Student: The target is the threonylcarbamoyl-AMP synthase C-terminal domain-containing protein from Paenibacillus.

Target sequence: MKYTHYAPQGSLSIVSGTSPQRAADTAAALLLEARGRGEKTGLLLFEEHRVLYSDDAADYIVSLGTLAALEEGARSLYSALRYFDEVSADYIIAEACPDLGLGSAIMNRLRKAAGGSVIRTD

Starting minibinder: MEELLRRFIRRLKRIADEGSEDQREEIIEALAEALEELSEEPDPEVRRRMTRNFFLAVVAVFNMPPEEAERIMEEARRRLRRRLRAAQ

Predicted starting complex, target first:
Amino acid sequence: MKYTHYAPQGSLSIVSGTSPQRAADTAAALLLEARGRGEKTGLLLFEEHRVLYSDDAADYIVSLGTLAALEEGARSLYSALRYFDEVSADYIIAEACPDLGLGSAIMNRLRKAAGGSVIRTD
Amino acid sequence: MEELLRRFIRRLKRIADEGSEDQREEIIEALAEALEELSEEPDPEVRRRMTRNFFLAVVAVFNMPPEEAERIMEEARRRLRRRLRAAQ
Repeated sequence: MKYTHYAPQGSLSIVSGTSPQRAADTAAALLLEARGRGEKTGLLLFEEHRVLYSDDAADYIVSLGTLAALEEGARSLYSALRYFDEVSADYIIAEACPDLGLGSAIMNRLRKAAGGSVIRTD
Repeated sequence: MEELLRRFIRRLKRIADEGSEDQREEIIEALAEALEELSEEPDPEVRRRMTRNFFLAVVAVFNMPPEEAERIMEEARRRLRRRLRAAQ
């Protein structure tokens, strides 16, 4: 028995960097550009960074909970990725978390969903 | 304990990447071995937290419904109990 490698039908890219503000600005710019192309946009963020985005930075914004308690993100990642298919998101940006502990499991899944598409901002 | 979690997640990644036809069995075995090593930890709160982290790592790495991960955890506990009885 093999478990499926689920990835949303739309494009997903990870934005990663040491400056949360620079990563958020990069993500917002990419989402705006995609919206300009007529694409439905999705943003997968960690809750501490929500204040870095306008409320309408994407058509659909989903939180994985806090970086301080990655248990929530690990628990909800399954549903969060499927949600973007339910709403037919075309272009999705996901924030990165530290690649330690449960963060390593989360990042492993996100990298597979992104097909290796990582946008570094540092 | 962080080293145990790191090694467990690394093993899960290998299982996910190798294309084995019986991933469920490999996950059960990995969990049983991790739980056995965890049993050496004397603090029950640490054991509970790490067991939860093993569970969540399985859910995340395999993008698995939590209900299936619960069944896998149950199987791993049964396998460990059987092994401990056989070792007497």

All structures and outcomes here are computed predictions, untested by experiment.

The first candidate changes binder leucine 5 to phenylalanine, alanine 16 to tyrosine and alanine 60 to aspartate. The originals touch target Gly101, His5 and Ala105, respectively. Is predicted binding worse?

Tutor: Yes, far worse, so the start remains the working design. Asp60, in helix 3, meets target Ala74, Leu77 and Ala105. Burying a charge among these nonpolar residues is probably costly, though the new rings in helix 1 may share the blame.

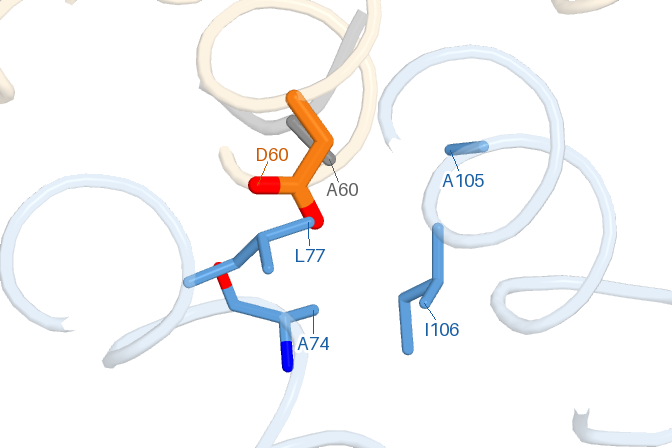
Alanine 60 to aspartate near target Ala74, Leu77 and Ala105, with the old side chain gray, the new one orange and target residues blue. Each close-up shows one of several predicted models, with close polar atoms joined by dashes; the text counts only contacts that most of the models share.

Student: What does changing glutamate 2 to isoleucine, alanine 16 to valine, aspartate 17 to glutamate and arginine 24 to phenylalanine do? Glu2 has no stable partner, Ala16 hydrogen-bonds to target His5, Asp17 pairs with target Lys112, and Arg24 lies against target Met1 and Tyr3.

Tutor: It loosens the modelled interaction. Glu17 and Phe24 keep their partners, but Val16 loses the backbone hydrogen bond, which may explain the decline.

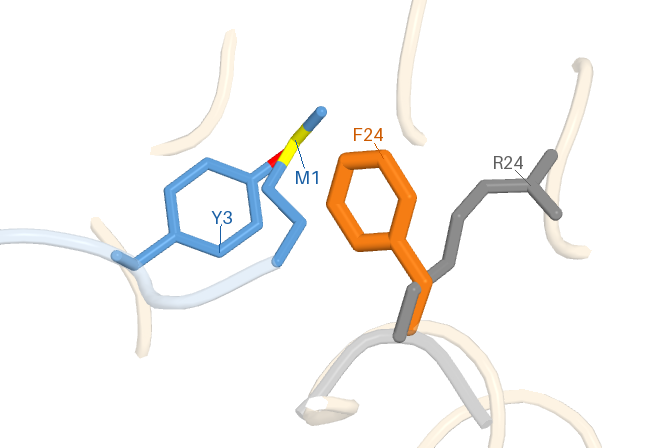
Arginine 24 to phenylalanine, with target Met1 and Tyr3.

Student: Do leucine 56 to lysine, valine 61 to phenylalanine, asparagine 63 to phenylalanine and glutamate 68 to isoleucine strengthen or weaken binding? On the target, Leu56 touches Glu71, Arg75 and Leu102; Val61, Ala105 and Arg109; Asn63, Tyr78 and Arg109; and Glu68, Tyr3.

Tutor: They are predicted to weaken it greatly. The binder cannot be placed reliably, so there are no contacts to explain why.

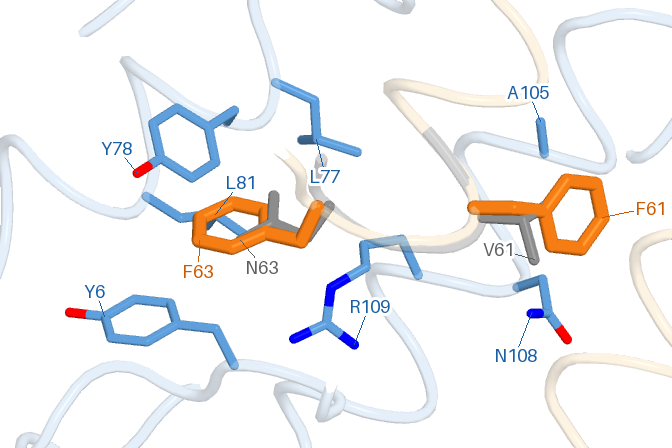
Asparagine 63 and valine 61 to phenylalanine, with target Tyr78, Ala105 and Arg109.

Student: Might glutamate 21 to glutamine, aspartate 22 to glutamate and alanine 60 to serine give poorer binding? The first two sit in a loop by target Met1, and Ala60 rests on target Ala105.

Tutor: Yes, much poorer binding is expected. Ser60 hydrogen-bonds to the backbone of target Ala74, while binder Asn53 loses target Leu102. As with aspartate, a polar group may suit position 60 badly, though neither change appears alone.

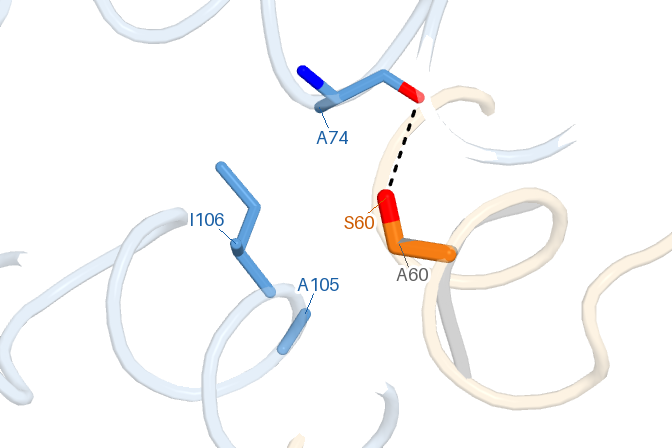
Alanine 60 to serine, with target Ala74, Ala105 and Ile106.

Student: Would the binder lose grip with glutamine 23 to asparagine, asparagine 53 to histidine, proline 65 to aspartate and glutamate 68 to alanine? Gln23 holds the target's first three residues; the others touch target Leu102, Tyr78 and Tyr3, respectively.

Tutor: No, its predicted grip stays about the same, and the changes are not kept. His53 adds a hydrogen bond to target Glu71, perhaps offsetting reduced contact with the target's N-terminus.

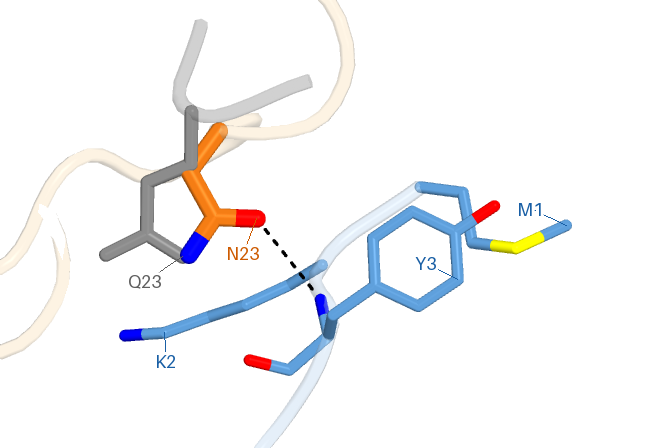
Glutamine 23 to asparagine, with target Met1, Lys2 and Tyr3.

Student: Are leucine 5 to serine, lysine 13 to tyrosine and asparagine 63 to lysine favourable or unfavourable? Leu5 touches target Gly101, Lys13 meets target Ser104 and Asn108, and Asn63 meets target Tyr78 and Arg109.

Tutor: Strongly unfavourable in the prediction, with no dependable bound structure. Lys63 might repel target Arg109, but that is conjecture.

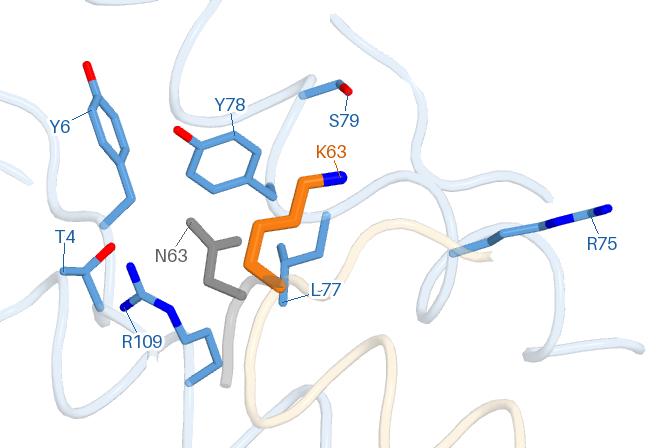
Asparagine 63 to lysine, with target Tyr6, Tyr78 and Arg109.

Student: Take arginine 6 to glutamate, alanine 16 to aspartate, asparagine 53 to histidine and asparagine 63 to leucine. Arg6 has no lasting contact, Ala16 bonds to target His5, Asn53 touches target Leu102, and Asn63 touches target Tyr78 and Arg109. Is this candidate worse?

Tutor: No, it is predicted to bind better and becomes the working design. Glu6 hydrogen-bonds to the backbone of target Gly101, and His53 to target Glu71. Asp16 forms salt bridges with target Arg109 and Lys112. Leu63, in the loop after helix 3, nestles among target Tyr6, Leu77, Tyr78 and Arg109. An acid facing positive charges and a leucine in a largely nonpolar patch could both help.

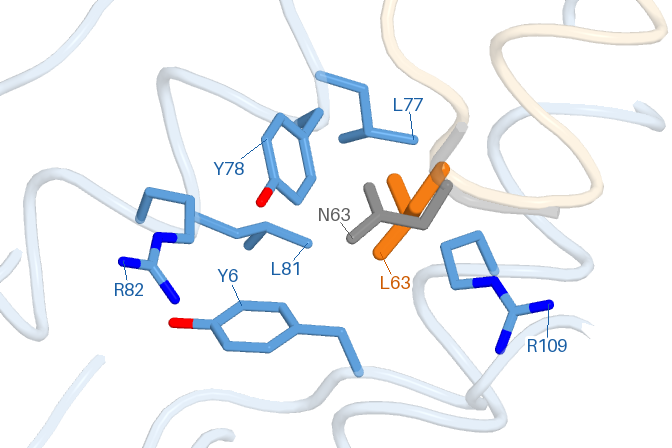
Asparagine 63 to leucine, with target Tyr6, Leu77, Tyr78 and Arg109.

Student: What do glutamine 23 to alanine, valine 59 to alanine and isoleucine 72 to phenylalanine do? Gln23, in helix 2, hydrogen-bonds to target Met1 and Tyr3. Val59 grazes target Ala74 and Arg75, and Ile72 grazes target Tyr3.

Tutor: They tighten the modelled interaction, and all three join the working design. The new residues hardly meet the target, so their contacts don't explain it. Binder Ala60 now reaches target Ile106 and binder Leu5 regains target Gly101, so the helices may settle differently.

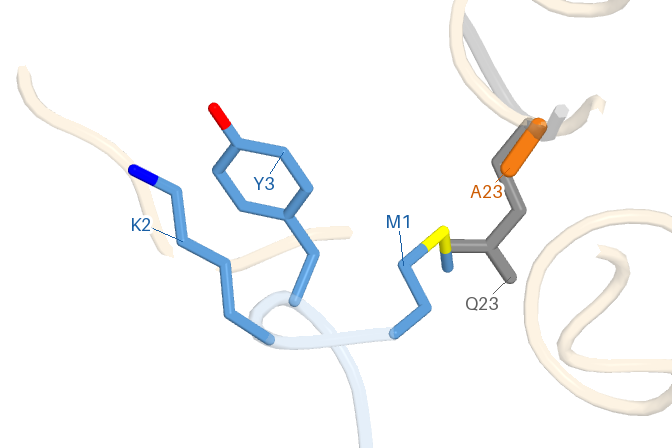
Glutamine 23 to alanine, with target Met1, Lys2 and Tyr3.

Student: Do serine 20 to glycine, alanine 32 to valine and glutamate 68 to aspartate strengthen or weaken binding? Ser20 brushes target Met1, Glu68 now only skims target Tyr3, and Ala32 has no regular partner.

Tutor: Neither; predicted binding stays about the same, and the working design stands. None of the replacements engages the target consistently, which probably explains it.

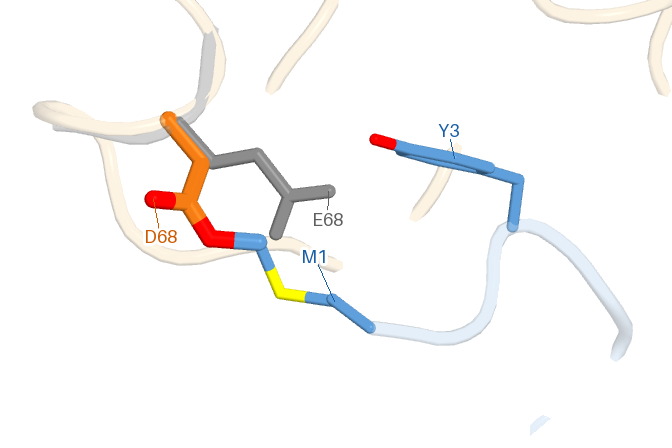
Glutamate 68 to aspartate, with target Met1 and Tyr3.

Student: Might lysine 13 to leucine, aspartate 16 to serine and leucine 63 to isoleucine impair binding? Lys13 lies on target Ser104 and Asn108, near Arg111. Asp16 has its salt bridges, and Leu63's patch now includes target Leu81.

Tutor: Yes, poorer binding is expected. Ser16 offers only a hydrogen bond to target Lys112, Leu13 loses target Ser104, and Ile63 misses target Leu81. The lost charge pairing is a likely contributor.

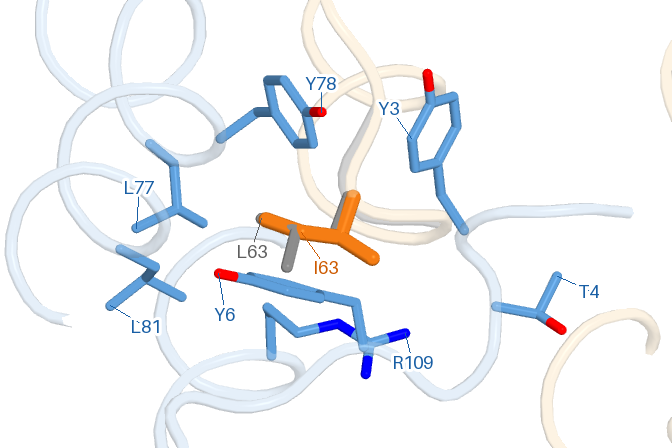
Leucine 63 to isoleucine, with target Tyr6, Leu77, Tyr78 and Leu81.

Student: Would grip be lost with glutamate 6 to tyrosine, leucine 63 to phenylalanine and glutamate 68 to tyrosine? Glu6 bonds to target Gly101, Leu63 occupies the patch around target Tyr78, and Glu68 skims target Tyr3.

Tutor: No, the computed grip is similar, and nothing is carried forward. Tyr6 of the binder loses the hydrogen bond, while Phe63 trades target Leu77 for Arg82. The patch seems able to accommodate a larger hydrophobic group here.

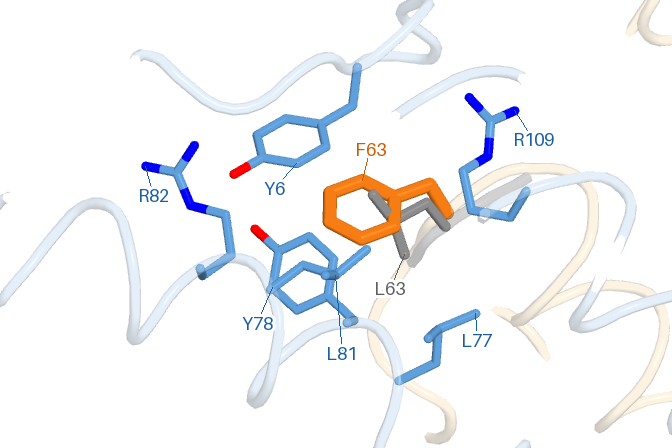
Leucine 63 to phenylalanine, with target Tyr78, Leu81 and Arg82.

Student: Are arginine 10 to glutamate, glutamate 40 to glycine and glutamate 68 to aspartate favourable or unfavourable? Only Glu68 makes even light contact, with target Tyr3.

Tutor: Neither; the prediction looks neutral, so the working design stays. The new residues have no stable target partners, suggesting these positions are peripheral.

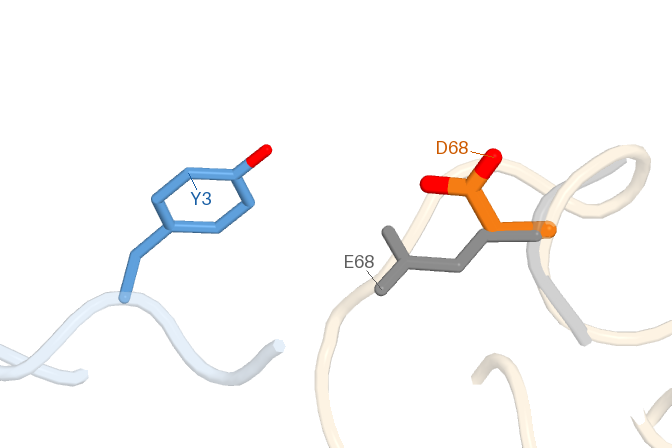
Glutamate 68 to aspartate, with target Tyr3.

Student: Is binding worse with aspartate 17 to asparagine, histidine 53 to tyrosine and leucine 56 to tyrosine? Asp17 pairs with target Lys112, His53 bonds to target Glu71, and Leu56 lies against target Glu71, Ala74 and Arg75.

Tutor: Yes, it is predicted to be far worse. Asn17 reduces the salt bridge to a hydrogen bond. Both tyrosines touch target Glu71 and Leu102, but the histidine's hydrogen bond is gone. Weaker polar pairing and added bulk on helix 3 may both matter.

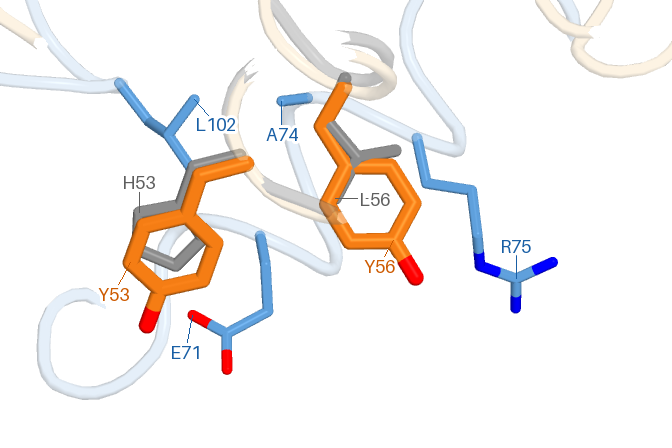
Leucine 56 and histidine 53 to tyrosine, with target Glu71, Arg75 and Leu102.

Student: What do lysine 13 to tyrosine, leucine 63 to asparagine and glutamate 70 to histidine do? Lys13 touches target Ser104 and Asn108, Leu63 fills its patch, and Glu70, in helix 4, grazes target Arg75.

Tutor: They loosen the predicted interaction. Tyr13 hydrogen-bonds to target Ser104, but binder Glu6 loses its bond to target Gly101 and binder Ile9 leaves target Ala105. Asn63 keeps only target Tyr6 and Arg109. A disturbed helix 1 or the emptier patch could be responsible.

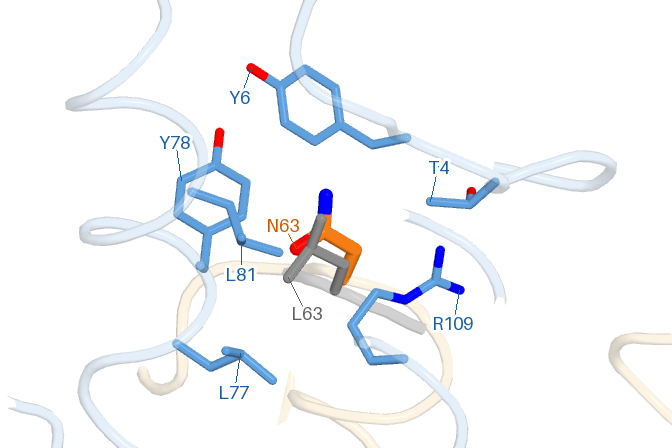
Leucine 63 to asparagine, with target Tyr6, Leu77, Tyr78 and Leu81.

Student: Do glutamate 6 to arginine, lysine 13 to isoleucine and leucine 63 to asparagine strengthen or weaken binding? The originals' partners include target Gly101, Ser104 and Tyr78, respectively.

Tutor: Neither; predicted binding is about the same, and the working design is retained. Arg6 loses the hydrogen bond, Ile13 touches target Asn108, and Asn63 meets target Tyr6, Tyr78 and Arg109. So Glu6 and Leu63 look dispensable in this combination, hinting that Asp16 or His53 supplies much of the gain seen when all four arrive together.

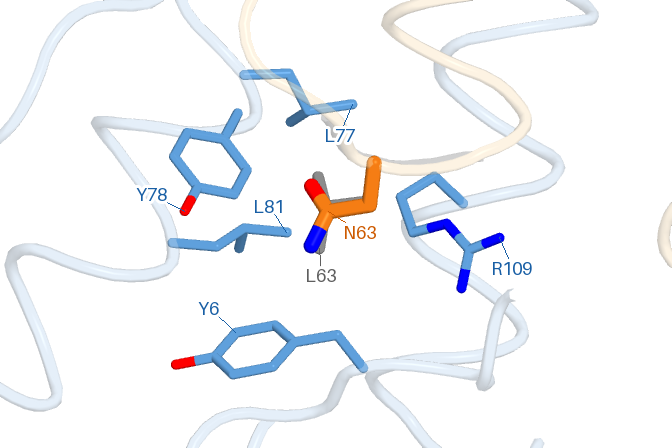
Leucine 63 to asparagine, with target Tyr6, Tyr78 and Arg109.

Student: Might glutamate 6 to aspartate, aspartate 17 to glutamate, methionine 64 to alanine and glutamate 68 to phenylalanine give poorer binding? The first two hold target Gly101 and Lys112. Loop residue Met64 rests against target Tyr3, which Glu68 brushes.

Tutor: Yes, much poorer binding is expected. Phe68 reaches target Tyr3, but Ala64 leaves it, and both swapped acids nearly lose their partners. Side-chain length may matter, although Glu17 keeps its salt bridge in an earlier candidate.

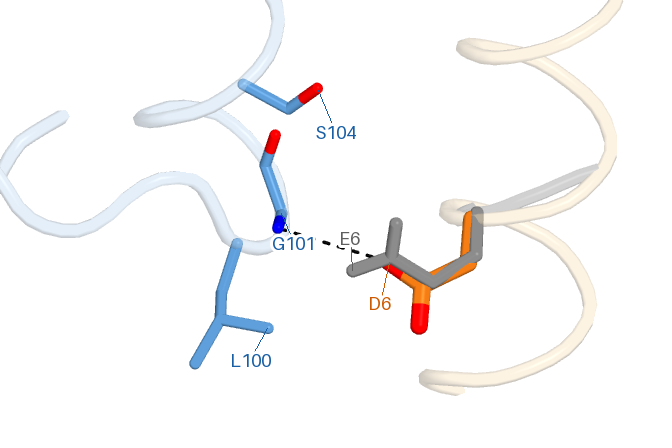
Glutamate 6 to aspartate, with target Leu100, Gly101 and Ser104.

Student: Would the binder lose grip with aspartate 17 to lysine, arginine 52 to leucine and alanine 57 to asparagine? Asp17 pairs with target Lys112, Arg52 skims target Arg75, and Ala57 lightly touches target Leu102 and Ala105.

Tutor: Yes, its modelled grip loosens greatly. The salt bridge disappears, all three replacements make only glancing contact, and helix 1 loses contacts with target Gly101 and Ala105. Lys17 probably repels target Lys112, and Asn57 may fit its nonpolar surroundings poorly.

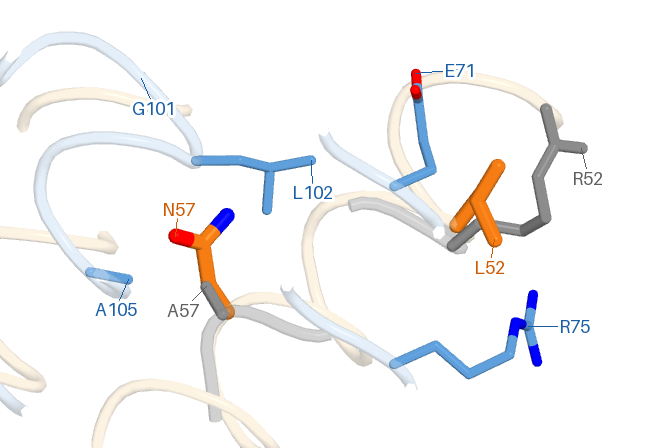
Alanine 57 to asparagine and arginine 52 to leucine, with target Arg75, Leu102 and Ala105.

Student: Which design comes out best overall?

Tutor: The one combining arginine 6 to glutamate, alanine 16 to aspartate, asparagine 53 to histidine and asparagine 63 to leucine with glutamine 23 to alanine, valine 59 to alanine and isoleucine 72 to phenylalanine. It is predicted to bind far better than the start, with a confidently modelled interface.

Final sequence: MEELLERFIRRLKRIDDEGSEDAREEIIEALAEALEELSEEPDPEVRRRMTRHFFLAVAAVFLMPPEEAERFMEEARRRLRRRLRAAQ

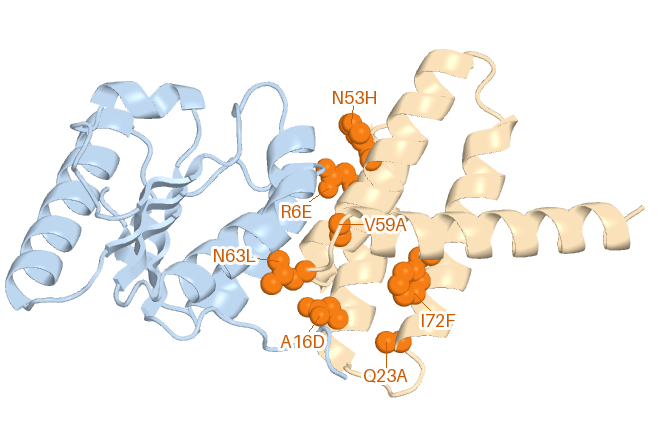
The final complex, with the target pale blue, the binder pale orange and side chains that differ from the start as orange spheres.

Student: What does this target want from a binder?

Tutor: The changes always come in groups, so individual preferences are inferred. On helix 1, the predictions favour aspartates at 16 and 17, facing the positive patch of target Arg109 and Lys112. Every candidate replacing either aspartate fares worse.

On helix 3, they favour histidine at 53 to hydrogen-bond with target Glu71, leucine at 56, and compact nonpolar Ala60 and Val61 against target Ala105. In the following loop, they favour Met64 on target Tyr3 and a hydrophobic residue at 63 by target Tyr6 and Tyr78, although asparagine can be tolerated there. Positions 10, 20, 32, 40 and 68 appear permissive.

The predictions argue against lysine at 17 or 63, polar groups at 57 or 60, and tyrosine at 13, 53 or 56.